The starting design was a nanobody modelled against bacterial ribonuclease 3, an enzyme that cuts double-stranded RNA. It sat with CDR2 and CDR3 against a mostly helical patch. All structures and binding effects here are computed predictions; none was measured.

Target: MEEAFSQRLGLRWNNRGLLRQALVHSSYANEHPEVRPSNERLEFLGDAFLDFVVAEELFRRCPDLSEGDLTALRSAVVEGKALARIALSLGVHQALLLGKGEEATGGRERSSTLAGAFEALVGAVLLDQGYQQAREFVLRTLGPLLEQVVAQGVPKDPKSLLQERVQGEGKGLPEYRTREVEGEGHGHLFLAEVWVEGKLVGQGWGPRKSLAEREAARQALERLYPDRPEKGLQ

Starting binder: QVQLQESGGGLVQAGGSLRLSCAGSGRTSGIFKMAWFRQAPGKEREFVSSIILIPGWTVYRDSVKGRFTIARDNAANAVYLQMNSLKPEDTAVYYCAALGWFTDEDYWGQGTQVTVSS

This is the structural model for those sequences.
Amino acid sequence: MEEAFSQRLGLRWNNRGLLRQALVHSSYANEHPEVRPSNERLEFLGDAFLDFVVAEELFRRCPDLSEGDLTALRSAVVEGKALARIALSLGVHQALLLGKGEEATGGRERSSTLAGAFEALVGAVLLDQGYQQAREFVLRTLGPLLEQVVAQGVPKDPKSLLQERVQGEGKGLPEYRTREVEGEGHGHLFLAEVWVEGKLVGQGWGPRKSLAEREAARQALERLYPDRPEKGLQ
Amino acid sequence: QVQLQESGGGLVQAGGSLRLSCAGSGRTSGIFKMAWFRQAPGKEREFVSSIILIPGWTVYRDSVKGRFTIARDNAANAVYLQMNSLKPEDTAVYYCAALGWFTDEDYWGQGTQVTVSS
Repeated sequence: MEEAFSQRLGLRWNNRGLLRQALVHSSYANEHPEVRPSNERLEFLGDAFLDFVVAEELFRRCPDLSEGDLTALRSAVVEGKALARIALSLGVHQALLLGKGEEATGGRERSSTLAGAFEALVGAVLLDQGYQQAREFVLRTLGPLLEQVVAQGVPKDPKSLLQERVQGEGKGLPEYRTREVEGEGHGHLFLAEVWVEGKLVGQGWGPRKSLAEREAARQALERLYPDRPEKGLQ
Repeated sequence: QVQLQESGGGLVQAGGSLRLSCAGSGRTSGIFKMAWFRQAPGKEREFVSSIILIPGWTVYRDSVKGRFTIARDNAANAVYLQMNSLKPEDTAVYYCAALGWFTDEDYWGQGTQVTVSS
């Protein structure tokens, strides 16, 4: 498993102990003191390195973006959910060592656990193979995310976008009024209204309050800004 | 952003086969994972199979393992579900779903009916 995982990553380890350590979640280390330390210190190192490499790459590839835009793109790329999806694509979830309790509660699929393990792996590569090799590893593994954010940006949450545009016109913040509506079938149904300066500007439905509110915001955007398609950091 | 359309459903005798397709349109380059779910009348929607598009990792519900195969169609931004050795309990509306790299929500198709007669 460890050998096959290393080969899939395309890495030759000088110290396989670092690879092994990167795969040791704290829950496993707690149950097996002989395998300490856990991957937590590697995660700390890898987190900082990952931020820098992604920031550097975005800076070079997106010369026309503002600092605020660059910060938003970097945050999306290094956000736990995105990193967890990278980890899944690499098979990290299969190689990770978890304690019994962590396994039983679904830790092998948990975003924070997978993202942390990927960051620990980056830290391990950095220590084992140096700066240039670790940078190349980061850029190679994050390729799908980087390509997307450079070419298309990140889809913006409709509520955030509506707030940005309304505030750009000098208007007050959107107000959401959401109520549960008795739905048909097996689930809850929510109706959300979004109001701007006392006027109803959008409505949306969803199985949760948050989803209904996102739909209301999306409708409001279509009504208030029909000639402004979402783009850029969308 | 991403629109999904299922096809290939229909009526089939027990023991038969069907192939469902799910085609995506829009910003399909941002899709991380695609999946099939199904919902029988009066029951909750249940997971059937999923595929992480790169490098192609698949997961199957235990009751369909060995009978169903999910795969990516190289010629299109599409996946298909090959369903063999169909049983009456496989009767359901089958939904395609997609998850993007950065989104918290799945994209869903409208579903396609599969009916397996005994």

Numbering is sequential along each chain, rather than by an antibody scheme. Binder F32 and I52 rested against target L88, and binder W57 against target R8 and S89. The CDR3 backbone hydrogen-bonded to target R85, while binder W101 lay among target R85, I86, P144 and L145. Each trial made replacements in the binder's best version so far, the parent sequence.

The first trial, G30N/F102L, came out as likely tighter than the start. Glycine had only grazed target Q148, whereas asparagine packed against it and hydrogen-bonded to target Q152, a natural pairing of amides. Leucine gave up phenylalanine's contacts with target A76, A82 and L145 but made a backbone hydrogen bond to target R85. The pose shifted, breaking binder D104's salt bridge to target K81. Both replacements were carried forward, their separate contributions unknown.

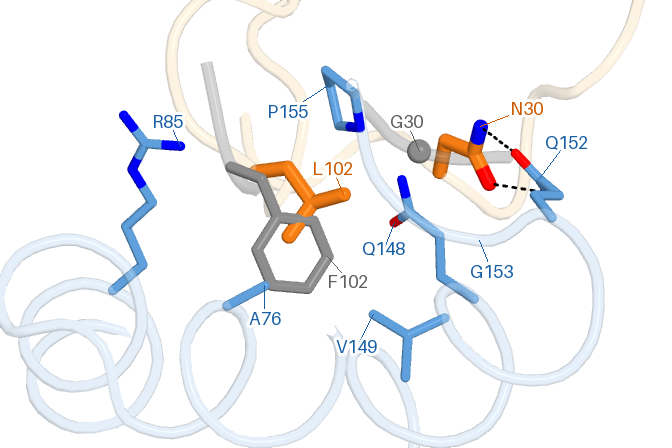
G30N/F102L near target R85, Q148 and Q152, with old side chains gray, new ones orange and target residues blue. The close-ups each come from a single predicted structure, whose polar contacts are dashed; only those that persist from model to model count as bonds in the text.

Next was L53W/T103S/E105T, which according to the prediction bound worse than the parent sequence. Position 53 made no stable contact either way. Serine gained a hydrogen bond to target E79, but the shorter threonine lost glutamate's bond to target Q148. That loss may have contributed, as may binder W57's lost bond to the target L88 backbone in the shifted pose. The parent sequence stayed.

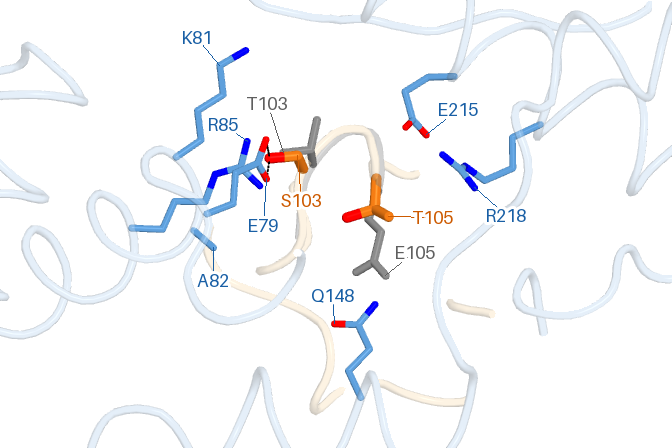
T103S/E105T near target E79 and Q148, with the old binder overlaid on the new pose.

For F32D/W101V, the model suggested severely hindered recognition. Phenylalanine had covered target R85 and L88, and tryptophan had spanned target R85, I86, S89, P144 and L145. The variant had no reliable pose and was dropped. A small acid and a small branched side chain probably could not replace that much hydrophobic surface.

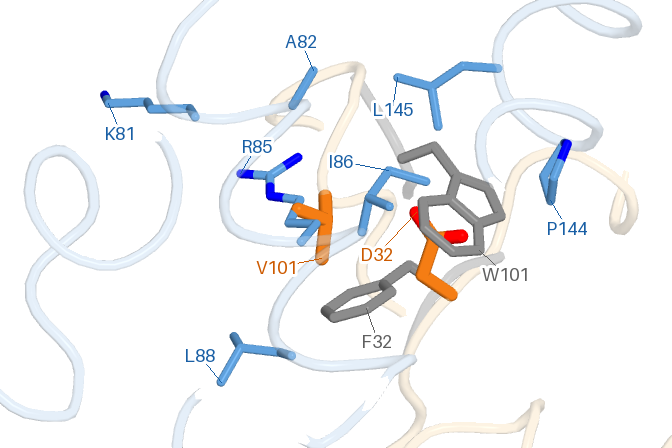
F32D/W101V overlaid on the earlier pose, near target R85, L88 and L145.

Between the parent sequence and L53W/P55G/T103S, the better predicted binder was the variant. Position 53 again lacked stable contact, and position 103 only brushed the target before and after. Glycine gave up proline's packing on target S89, which neighbouring binder I54 picked up as the pose moved. The other two replacements had also appeared in the second trial, so a more flexible CDR2, or keeping E105, may have made the difference. All three were retained.

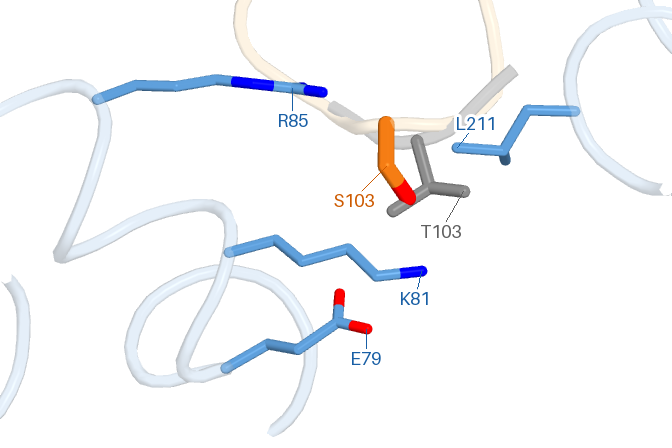
T103S near target E79, K81 and R85, with the old binder overlaid on the new pose.

With E105T/Y107W, binding was expected to be poorer. Both CDR3 positions went from glancing contacts to closer ones, threonine making a backbone hydrogen bond with target E215 and tryptophan packing on target R218. However, binder R27 and N30 lost their bonds to target Q152, and binder W57 its bond to the target S89 backbone. Those losses apparently outweighed the gains, and the pair was discarded.

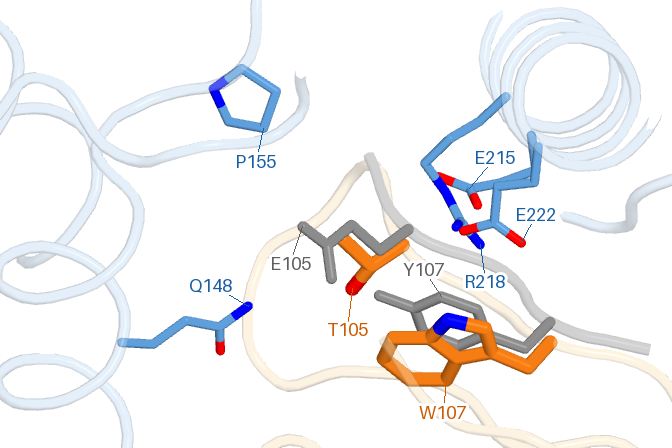
E105T/Y107W near target Q148, E215 and R218.

Given S50R/A97F/Y107W, the binder was predicted to engage the target more readily. In CDR2, serine's hydrogen bond to target E184 gave way to an arginine salt bridge with target E109, plus a bond to the target L233 backbone and packing on Q234. Phenylalanine reached target E230, where alanine had made no stable contact, while W107 had no lasting partner. In the shifted pose, binder K33 also bonded to the backbone of target E230, G232 and Q234. Long basic side chains suit such acids and backbone oxygens, so gripping the target's C-terminal tail plausibly explained the gain. This became the parent sequence.

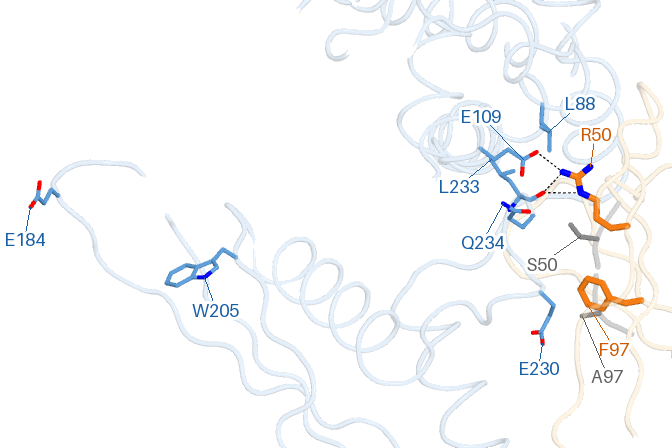
S50R/A97F near target E109, E230, L233 and Q234.

W57Y/F97W/D104E came out as likely much looser. Tyrosine hydrogen-bonded to target R8 but lost tryptophan's packing on target S89 and its bonds to the L88 and S89 backbone. The larger ring at 97 added contact with target K231, although binder W108 lost target E230. Position 104 stayed peripheral. The change at 57 was a plausible culprit, though not isolated, and nothing was kept.

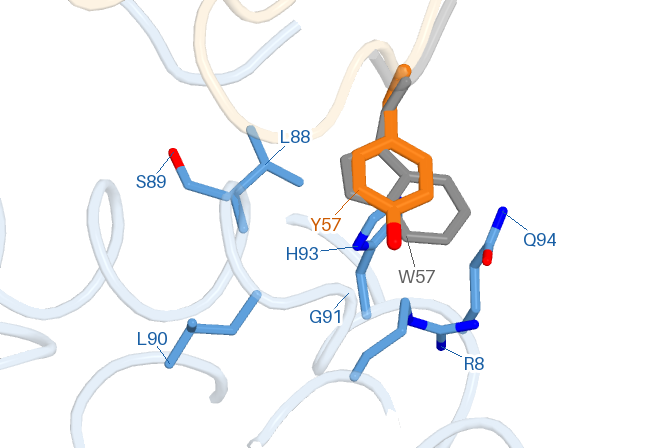
W57Y near target R8, L88, S89 and H93.

According to the prediction, R50S/I54N/F97A bound worse than the parent sequence. The small residues restored at 50 and 97 made no stable contacts, and binder K33 lost its bonds to target E230 and G232. Polar asparagine only skimmed target S89, where isoleucine had packed. A weaker hold on the tail probably contributed, and the variant was set aside.

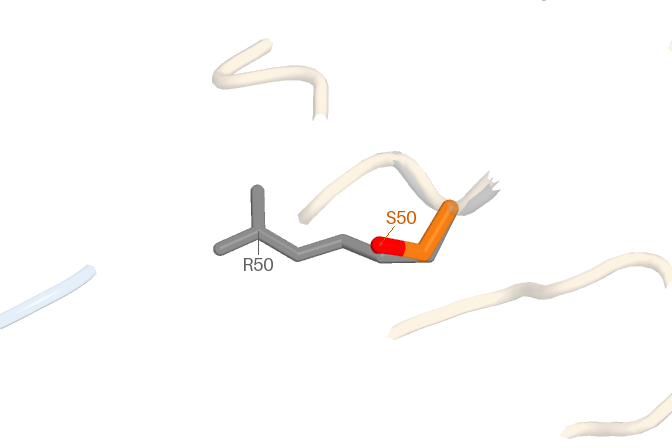
R50S, with the old binder overlaid on the new pose and no target residue near enough to draw.

The model suggested that N30A/L99R/W101F greatly impaired recognition. Alanine could not keep asparagine's hydrogen bond to target Q152. Leucine had packed against target R85 and K231, whereas arginine lost K231 and brought a positive charge beside R85, presumably causing repulsion. Phenylalanine preserved tryptophan's contacts, so they gave little reason to blame it. The pose shifted, binder K33 let go of the tail, and the parent sequence stood.

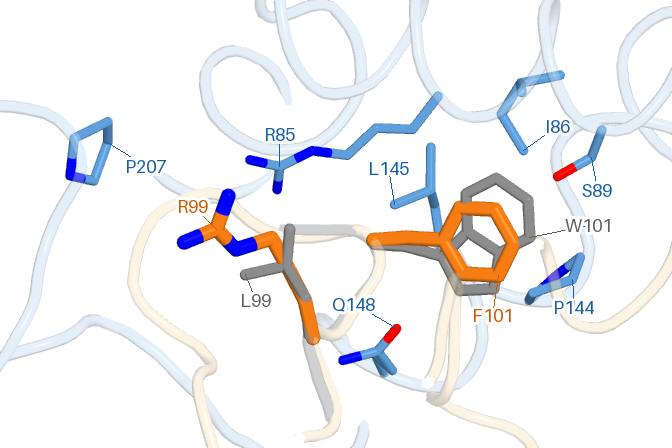
L99R/W101F near target R85, I86 and L145, with the old binder overlaid on the new pose.

Set against I52P/G55P/L99I, the parent sequence was by far the better predicted binder, and it was kept. Binder I52 had packed on target L88 and S89, and L99 on target R85 and K231, but the variant could not be placed with confidence. Proline at 55 had been tolerated in the start, so I would sooner suspect backbone strain from proline at 52, or the altered branching at 99.

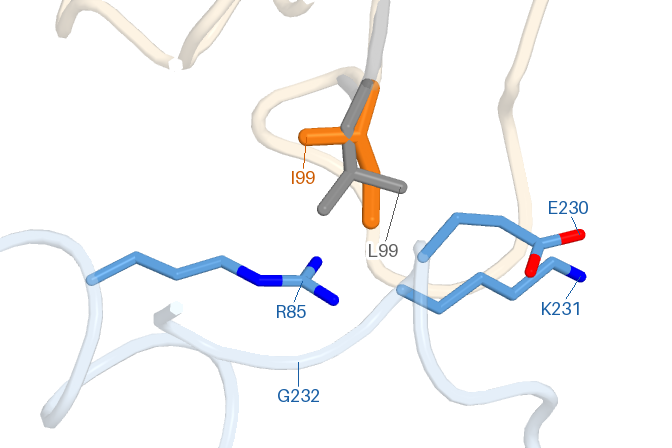
L99I overlaid on the earlier pose, near target R85 and K231.

With N30S/R50S/F97A, binding was expected to be far poorer. The contacts from 50 and 97 vanished again, along with binder K33's bonds to the tail. The shorter serine at 30 also scarcely reached target Q148 and Q152. Weakening both regions together may explain why this discarded variant fell further than R50S/I54N/F97A.

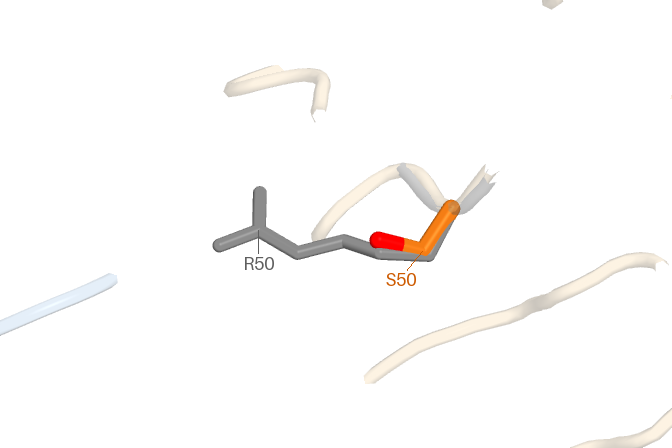
R50S, with the old binder overlaid on the new pose and no target residue within drawing range.

Carrying I52L/G55I/L99Y, the binder was predicted to engage much less readily. No dependable pose emerged, so there were no new contacts to explain it. Tyrosine might have crowded target R85 and K231 where leucine had fitted, or the CDR2 replacements might have distorted the loop beside target L88 and S89. None was adopted.

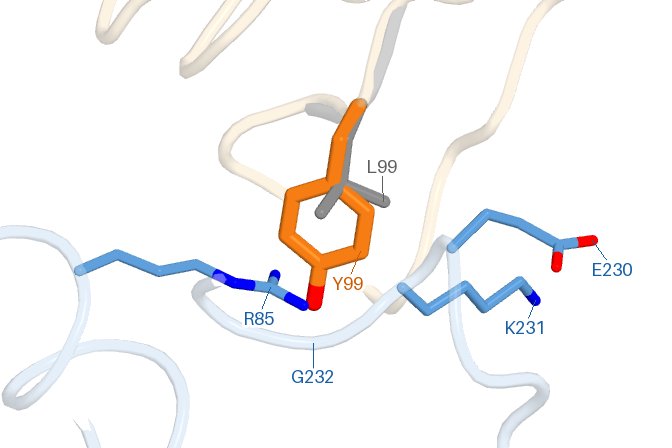
L99Y overlaid on the earlier pose, near target R85, E230 and K231.

N30H/I52K came out as likely far looser and was dropped. It too lacked a trustworthy pose. Histidine may not have reproduced asparagine's bond to target Q152, and lysine would have put a charge where isoleucine had met hydrophobic target L88, close to positive R85.

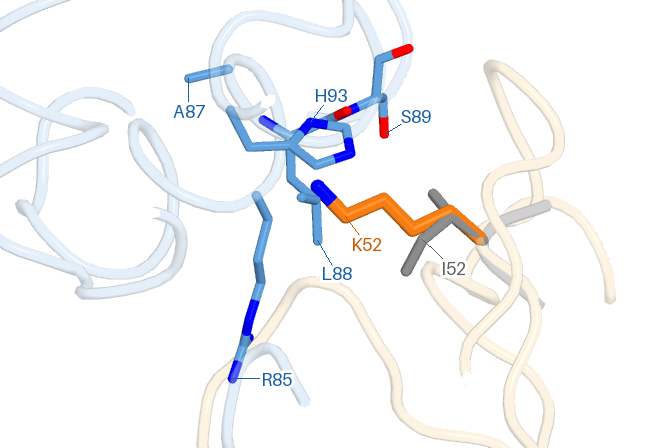
I52K overlaid on the earlier pose, near target R85, L88 and S89.

According to the prediction, W57H/S103L bound far worse than the parent sequence. The smaller histidine kept some packing and bonded to the target G91 backbone, but lost target R8, Q94 and the bonds to the L88 and S89 backbone. Leucine packed on target R85, which serine had only brushed, while binder R27 and N30 lost contacts with target Q152. As with tyrosine, a smaller ring seemed a poor substitute at 57, and the parent sequence remained.

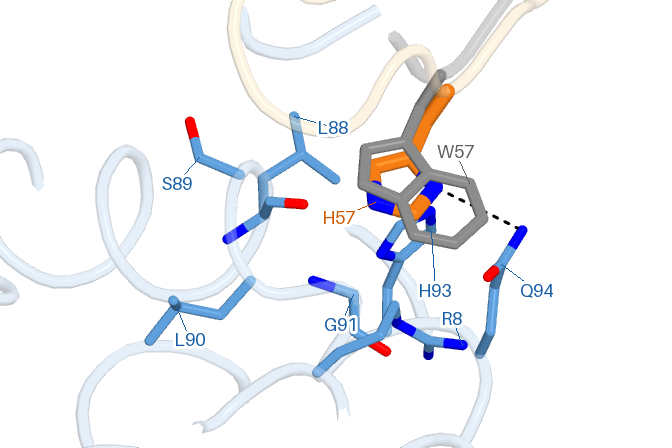
W57H near target R8, S89, G91 and H93.

The best design overall was therefore the one from the sixth trial, carrying G30N/S50R/L53W/P55G/A97F/F102L/T103S/Y107W. It had a confidently modelled interface and was predicted to bind far better than the start.

Final binder: QVQLQESGGGLVQAGGSLRLSCAGSGRTSNIFKMAWFRQAPGKEREFVSRIIWIGGWTVYRDSVKGRFTIARDNAANAVYLQMNSLKPEDTAVYYCFALGWLSDEDWWGQGTQVTVSS

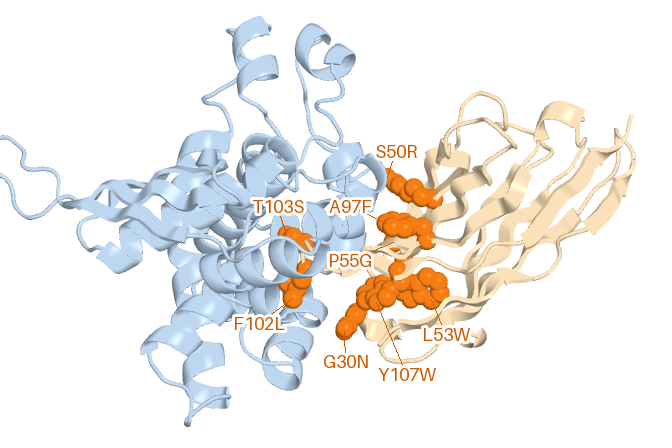
The final complex, with the target pale blue, the binder pale orange and side chains that differ from the start as orange spheres.

Since replacements always came in groups, the lessons for individual positions are inferences. The predictions favored hydrophobic cover for the target helix running from R85 to S89: aromatics at binder 32 and 101, isoleucine at 52 and 54, and leucine at 99, with the CDR3 backbone bonded to target R85. They also favored tryptophan at binder 57, combining broad packing with bonds to the target backbone, and asparagine at binder 30 facing target Q148 and Q152. Target E109 and the C-terminal tail were best served by binder R50 and K33, with F97 against target E230. The things to avoid were smaller rings at binder 57, small residues at 50 and 97, charges at 32, 52 or 99, and new peripheral contacts gained at the expense of these anchors.